# Side-chain substitutions in a minibinder for a DUF4279 protein

The target, a DUF4279 domain-containing protein from Microbacteriaceae: MDDDEADDGHVIFSLLVNSEERLDALAGFPGRARAAAPVDDHLYEVYETSFDDADWASRAERLDSCIHEAVDALVGTGVSLDALGADDVLVRAFFTFPRGAETLSAEAVQRLASCHATIWIDFHG

The starting design, a minibinder of 93 residues: SKKYRGVKVKEIDGELHIRQYEPDEEEEEENVIPVLEGPNGIIVVGPNIEEEDYEKFMEKLESLTPKQQKEFIKLAEETKLSPFDILEKVKKQ

This is the structural model for those sequences.
Amino acid sequence: MDDDEADDGHVIFSLLVNSEERLDALAGFPGRARAAAPVDDHLYEVYETSFDDADWASRAERLDSCIHEAVDALVGTGVSLDALGADDVLVRAFFTFPRGAETLSAEAVQRLASCHATIWIDFHG
Amino acid sequence: SKKYRGVKVKEIDGELHIRQYEPDEEEEEENVIPVLEGPNGIIVVGPNIEEEDYEKFMEKLESLTPKQQKEFIKLAEETKLSPFDILEKVKKQ
């Protein structure tokens, strides 16, 4: 009954880079060194999207498209892949999925791996 | 009744199949970080911990530097230590 027909299938996806040193190639993205943080680090908000799609197949296609778009935006800066893989740089792909189950396609997983992304997964509670 | 915020992940034909952890499942993987080493080097990190501890865990994790978070992931991959024990270990270094 409260299966939220209006907003069923809500997805949040973001791609972030967090580095201890400034990455000049990423300077065009939103995000800053945090003023209140005790650690001097840099956050680059490469991509963020959210959408509603109750149809599982349509939602999966749209998510794949968003993942490719995010990785394209990151790689399109010309940032060094070696720099993204450094031990003081974290590339994070964060997903919040609708209740139940979801699938990330093999191609999407490979695209995220190509930029050293670590996948973090949450479900809407 | 306990409610876990974690996920179960399986790799099938290169795809990641992801679902919420069922509270009534056999609890062999509770209080750990599920980490997968796929052929592409992807590490899936999501603490399989009780929901009431999730925000505390995430707050502590996000207080780490990027280097400390990468060490956290490495220890989660290499050990069976609890998520909070890994956080404590990383912060001492």

The site combines exposed strand edges with a neighboring face of the target. The binder's second strand makes backbone hydrogen bonds to target G100, E102 and L104, while its fourth strand pairs with target I119. Side chains from these strands cover a hydrophobic patch that includes target L104, V109, I121 and F123. The binder's first helix lies against target W120 and R92, and its second reaches target E20 and L90.

All structures and outcomes here are computed predictions, and experiments might show something different. Each step is compared with the working design, meaning the best design found up to that point. Target residues are always labeled as such, and all others belong to the binder.

## The loop after the fourth strand and the start of the second helix

Step 1 introduces E25P and G46L, and binding is predicted to improve. In the loop after the fourth strand, G46 has no lasting contact with the target. Leucine rests against target F94, W120, I121 and D122, and its backbone hydrogen-bonds to that of target I121. Loop position 25 makes no stable contact as either residue. Covering the aromatic surface is therefore the likelier source of the gain, although this step does not separate the substitutions. Both enter the working design.

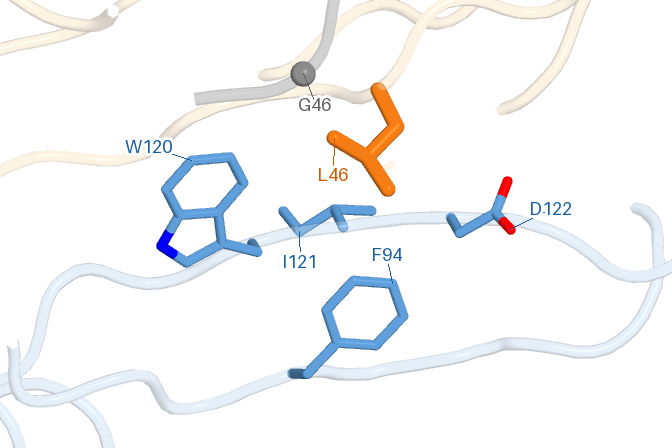
G46L beside target F94, W120, I121 and D122, with the old side chain in gray, the new one in orange and target residues in blue. These views use one predicted model apiece and draw its polar contacts as dashes; the text goes by what most predictions agree on, which may be fewer bonds.

Step 2 combines Y4E and K67R. Computed against the working design, binding is essentially flat. Loop position 4 does not engage the target before or after. In the second helix, R67 keeps the lysine's contacts with target E20, D87 and D88 and adds a salt bridge to target E20. Elsewhere, R19 leaves target A101 and Q20 loses a hydrogen bond to target G100. The new charge pair brings no evident net benefit, and neither substitution is kept.

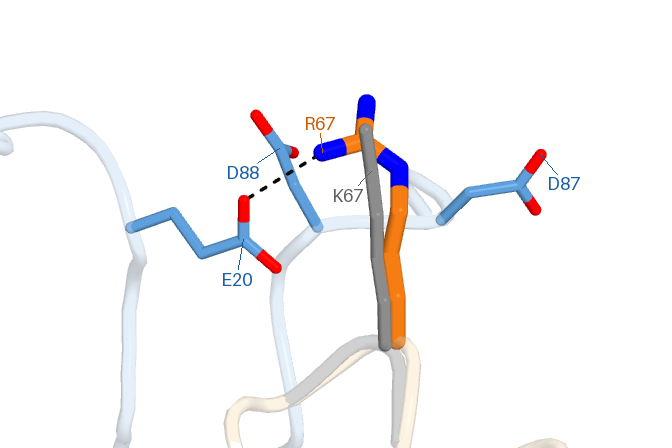
K67R with target E20, D87 and D88.

Step 3 makes R19K and P66D. It seems from the prediction that this variant binds far less strongly than the working design. No reliable pose emerges, so only the old contacts can guide an explanation. R19, in the second strand, touches target A101, while P66 nestles among target N18, S19, E20, D88 and V89. Aspartate would replace a rigid ring with a negative charge near acidic target residues. That looks more disruptive than exchanging arginine for lysine, but the effects are not separated, and both substitutions are dropped.

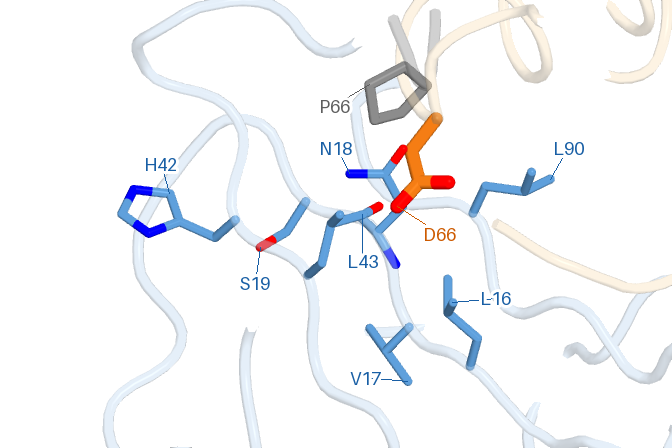
P66D, with the variant laid onto the earlier design's pose, near target N18, S19, L43 and L90.

## The paired strands and their flanking loops

Step 4 pairs R5H with L16A. If tested, the variant is expected to come out level with the working design. Histidine withdraws loop position 5 from target R99, removing both a contact and a close approach of positive charges. In the second strand, A16 retains the backbone hydrogen bond and packing with target L104 but no longer reaches target V109. A smaller nonpolar residue thus appears tolerable here, at least alongside R5H. The working design is unchanged.

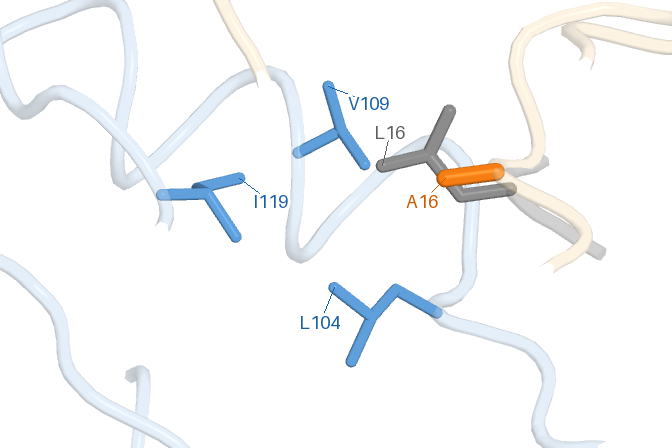
L16A with target L104, V109 and I119.

Step 5 is the single reversion L46G, and its predicted binding trails that of the working design. Glycine only grazes target I121 and D122, giving up the packing on target F94 and W120 and the backbone bond to target I121. Because P25 remains in place, this comparison isolates position 46 and shows that the leucine contributes in its own right. L46 stays.

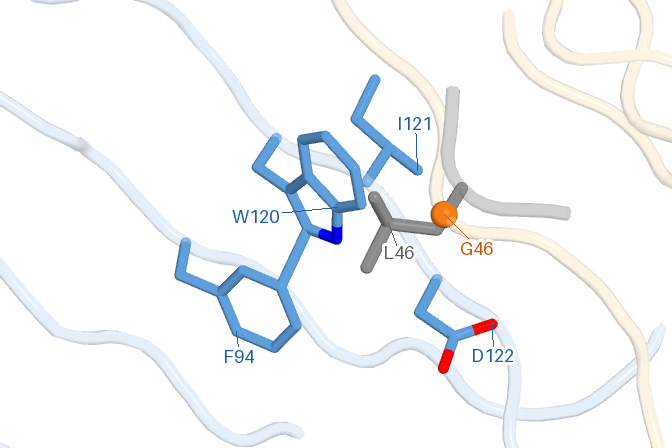
L46G with target F94, W120, I121 and D122.

Step 6 introduces G14L and R19H, and modelled binding holds steady. Loop residue 14, previously at the fringe of the interface, now leans on target A106. Position 19 shifts its contact from target A101 to target G100, and Q20 loses a hydrogen bond to that glycine. Unlike the leucine at position 46, this one finds no aromatic surface, which may be why it adds no clear advantage. Neither substitution is retained.

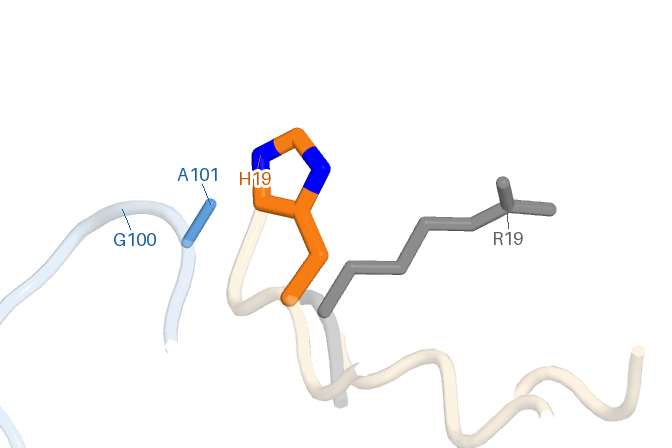
R19H with target G100 and A101.

## The first helix and the face around target R92 and W120

Step 7 makes E62D alone. Computed against the working design, the effect on binding is positive. In the first helix, E62 forms salt bridges with target R34 and R92. The shorter aspartate bridges target R32 and R92 instead and touches target L43. Farther away, P39 and I42 gain packing on target V109, L112 and A113, while I18 loses target F97. Since the charge is the same, the benefit probably comes from the placement of the carboxylate or the accompanying adjustment of the interface. D62 joins the working design.

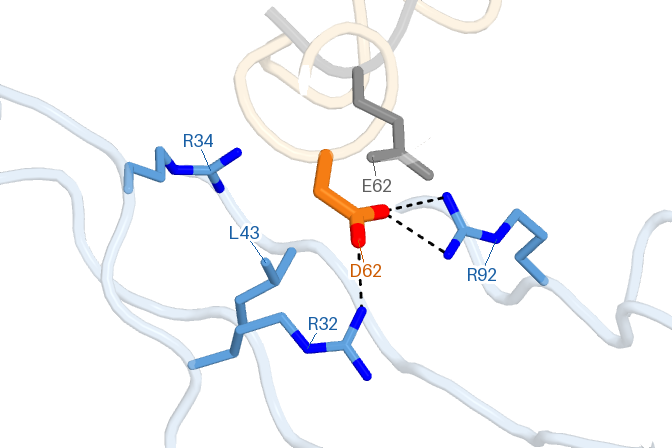
E62D with target R32, R34, L43 and R92.

Step 8 combines I43L with the reversion D62E. This variant appears, by prediction, to bind less strongly than the working design. E62 keeps the bridge to target R92 and makes a backbone hydrogen bond with target R34, but loses target R32 and L43. In the fourth strand, the new leucine touches target I119 and I121 without the isoleucine's backbone bond to target I119. The reversion could explain the decline, given step 7, though I43L may contribute. Both are discarded.

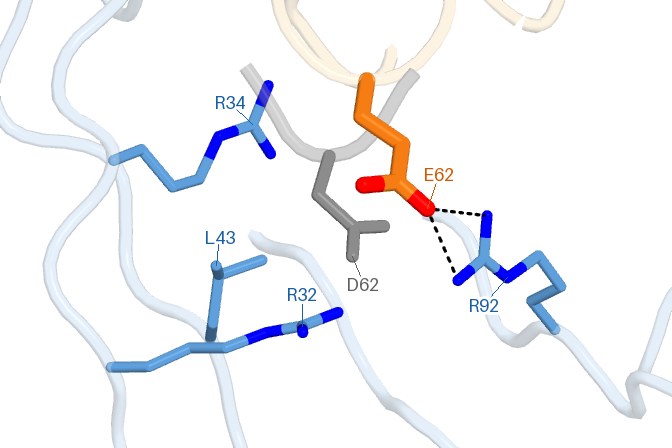
D62E with target R32, R34, L43 and R92.

Step 9 makes D62P and Q69N. If tested, this variant is predicted to fall far behind the working design. Proline abandons the salt bridges to target R32 and R92 and, lacking a backbone amide hydrogen, may also distort the first helix. In the second helix, N69 rests on target L90, which the glutamine only brushes. Position 62 is the more plausible cause, though it is not isolated here, and neither substitution is kept.

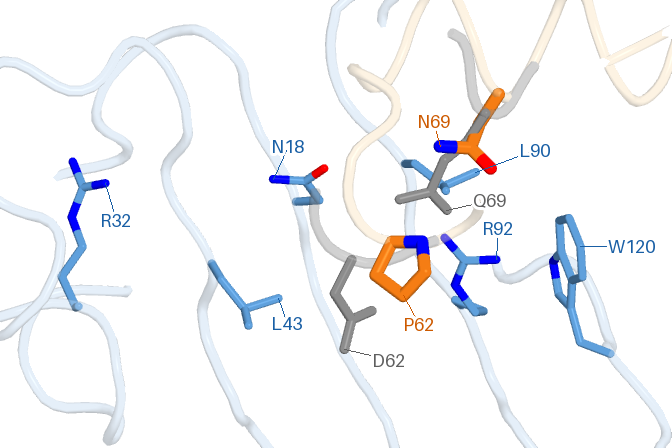
D62P and Q69N with target N18, R32, L43, L90, R92 and W120.

Step 10 pairs P47Y with F72K, and computed binding falls short of the working design's. In the loop beside L46, tyrosine extends the proline's contact with target F94 to target W120, I121 and D122, adding a backbone bond to target I121. However, lysine in the second helix loses the phenylalanine's packing on target W120, and Y54 parts from target F94 and T96. These losses may outweigh the tyrosine's gains, a reminder to judge new contacts together with those that disappear. The pair is set aside.

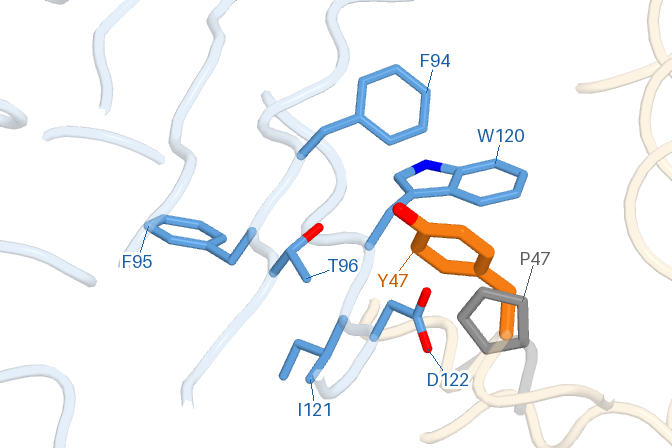
P47Y with target F94, T96, W120, I121 and D122.

Step 11 introduces L61G and K67G, and predicted binding worsens sharply. L61, in the first helix, lies against target R92 and W120, and glycine holds neither contact. G67 makes a backbone hydrogen bond to target E20 in place of the lysine's packing. Uncovering the tryptophan probably hurts, and a flexible glycine in each helix may also loosen the binder's fold. The cost cannot be divided between the substitutions, and both are dropped.

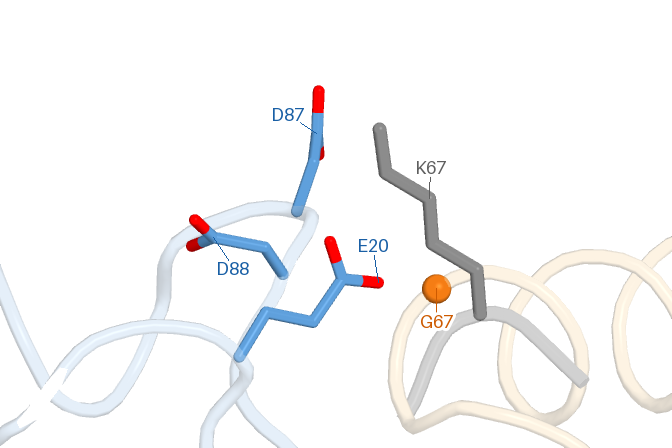
K67G with target E20, D87 and D88.

## The acidic rim and the strand edges

Step 12 makes T65Y in the loop between the helices. The computed effect on binding is neutral. Threonine only skims target N18, E20 and R34, whereas tyrosine lies against the latter two. Meanwhile, L46 loses its packing on target I121 and I49 loses a backbone hydrogen bond to target D122. The gains and losses may cancel, and the working design keeps T65.

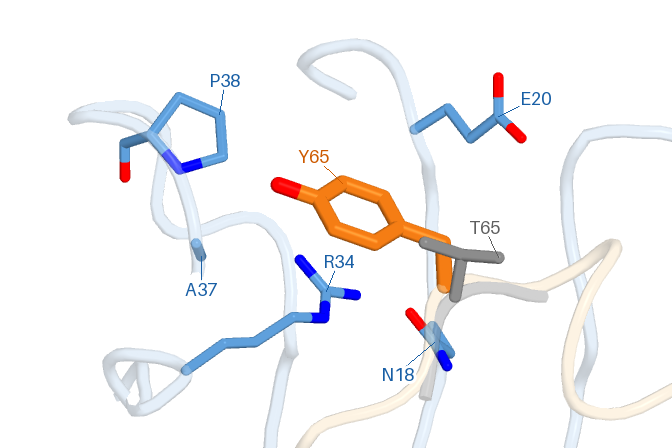
T65Y with target N18, E20, R34, A37 and P38.

Step 13 combines L16Q and P47W. The prediction suggests that this variant binds much less strongly than the working design. Q16 preserves the strand pairing with target L104 but loses target V109, and W47 has no stable contact to replace the proline's with target F94. Alanine also loses target V109 in step 4 without a net penalty, so that loss is an insufficient explanation. A polar amide on the hydrophobic patch, an ill-fitting tryptophan, or both may be responsible. Neither is carried forward.

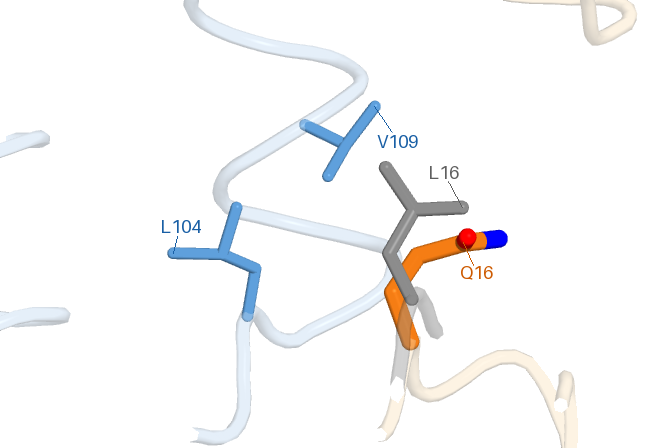
L16Q with target L104 and V109.

Step 14 pairs Y54L with K70S. In a test, the variant would be expected to match the working design. In the first helix, leucine gives up the tyrosine's packing on target F94 and its hydrogen bond to target T96. In the second, serine is too short to keep the lysine's bonds to the backbone of target A86, D87 and V89. I42 gains a backbone bond to target I119, but the contacts do not fully explain why the losses cost so little. Y54 and K70 remain.

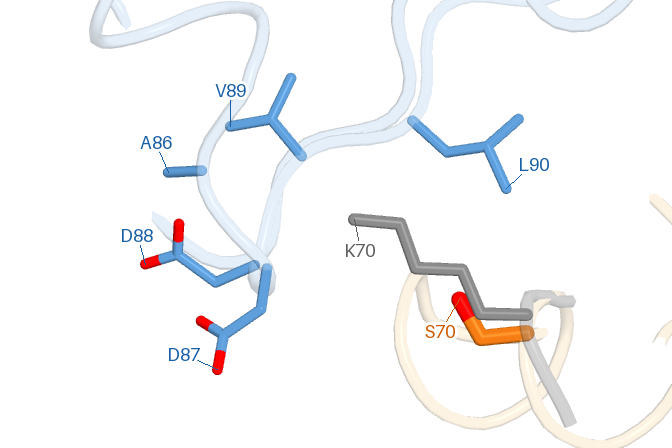
K70S with target A86, D87, D88, V89 and L90.

Step 15 makes V45I and D62E, and modelled binding resembles that of the working design. In the fourth strand, I45 touches target I121 but lacks the valine's backbone bonds and its contact with target W120, while I42 now pairs with target I119. This time E62 bridges both target R32 and R92. Together with steps 7 and 8, this suggests that reaching target R32 matters more than which acid does so, although V45I may compensate in another way. Neither substitution is adopted.

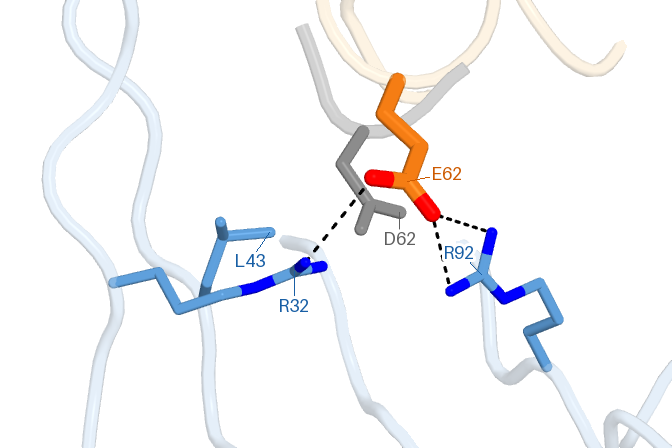
D62E with target R32, L43 and R92.

Step 16 introduces K67R alone, and binding is predicted to stay about the same. Arginine keeps the contact with target E20, adds a salt bridge to it and reaches target D88. As in step 2, the bridge brings no clear gain, perhaps because a charge pair at the rim competes with water. The working design retains K67.

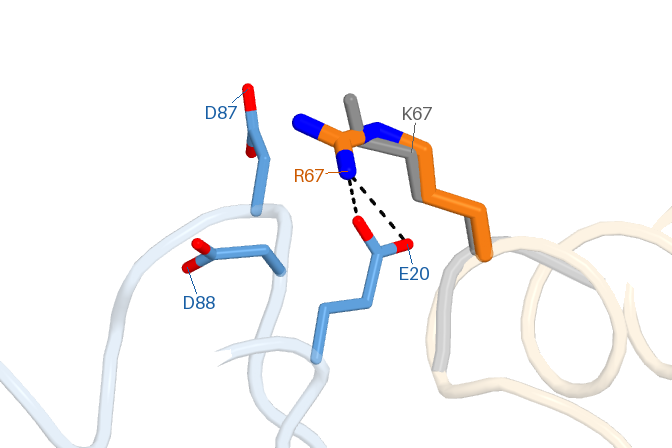
K67R beside target E20, D87 and D88.

## The hydrophobic surfaces around target W120 and F123

Step 17 combines Y4P and L61F. Computed against the working design, the outcome favors binding. F61 meets the same residues as the leucine, target R92 and W120, but its aromatic ring may suit their flat guanidinium and indole groups better. P4 makes no lasting contact, yet its neighbor R5 gains a salt bridge to target D122 and packing on target F123, possibly because proline stiffens the loop. I18 also regains target F97. Either substitution could account for the gain, and both enter the working design.

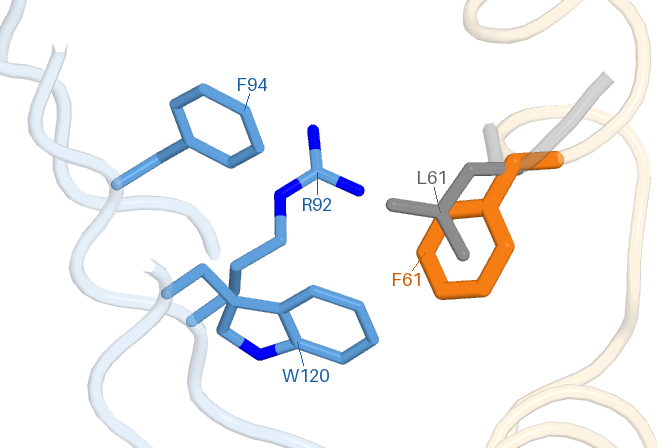
L61F with target R92, F94 and W120.

Step 18 makes I18T in the second strand. As modelled, the variant seems to bind far more weakly than the working design. Isoleucine sits among target F97, L104, I121 and F123. Threonine keeps the backbone pairing with target E102 and adds a hydrogen bond there, but of the hydrophobic group it reaches only target F123. R5 also loses target D122 and F123. This single substitution suggests that an added polar bond cannot replace nonpolar packing at this position. I18 stays.

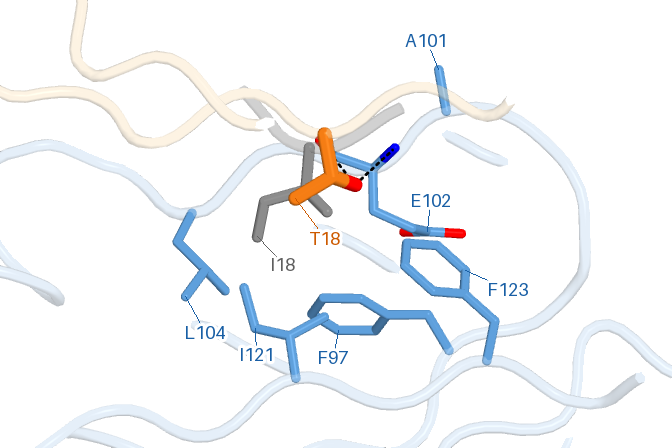
I18T with target F97, E102, L104, I121 and F123.

Step 19 pairs L16Q with L64Q. If tested, the variant is expected to rank far below the working design. Q16 keeps its backbone bond to target L104 but loses the packing on target L104 and V109. Between the helices, Q64 preserves the leucine's backbone hydrogen bond to target N18. The parallel with step 13 points to polarity at position 16, although L16Q never appears alone and L64Q could disturb the binder's own packing. Neither is kept.

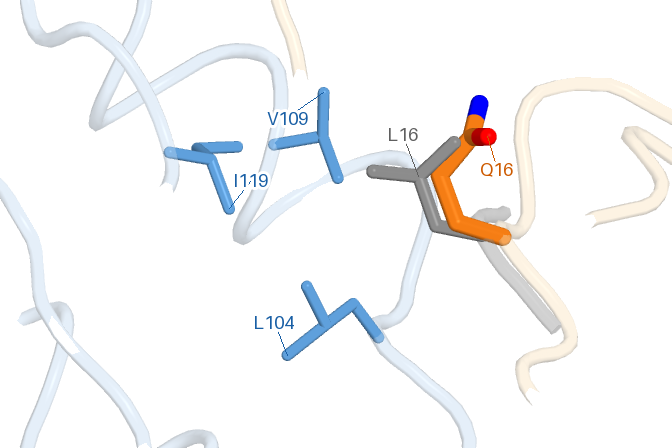
L16Q with target L104, V109 and I119.

## The interface as a whole

The best design overall comes from step 17. It carries Y4P, E25P, G46L, L61F and E62D, and is predicted to bind far better than the starting design, with a confidently modelled interface.

Its sequence is: SKKPRGVKVKEIDGELHIRQYEPDPEEEEENVIPVLEGPNGIIVVLPNIEEEDYEKFMEKFDSLTPKQQKEFIKLAEETKLSPFDILEKVKKQ

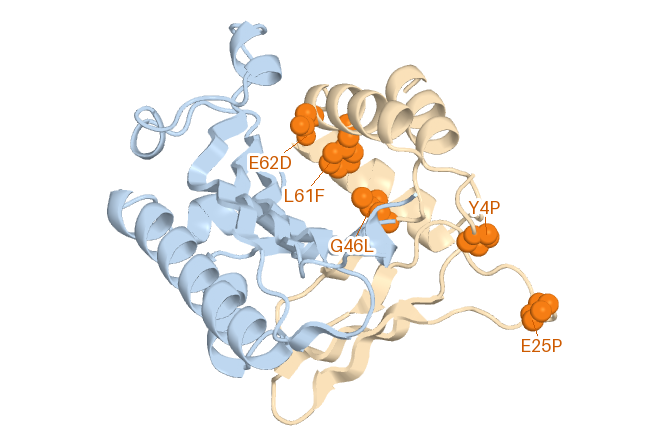
The whole final complex, with the target in pale blue, the binder in pale orange and side chains that differ from the start as orange spheres.

The predictions favor a binder that pairs with the target's strand edges, along target G100 to L104 and I119 to I121, and covers the adjacent hydrophobic surfaces. The clearest preferences are for isoleucine at position 18, among target F97, L104, I121 and F123, and leucine at position 46, over target F94 and W120. Paired substitutions also support a nonpolar residue at position 16 and a large hydrophobic one at position 61, with weaker evidence for keeping F72 on target W120. Position 62 favors an acid that reaches target R32 and R92, which aspartate does more consistently than glutamate.

The predictions argue against threonine at position 18 and glycine at position 46. With less certainty about individual causes, they also disfavor glutamine at position 16, glycine at helical positions 61 and 67, proline at position 62, and an acid in place of P66. Large aromatics at position 47 appear only in variants predicted to bind more weakly, and extra contacts at the rim, from positions 14, 65 or 67, bring no clear computed gain.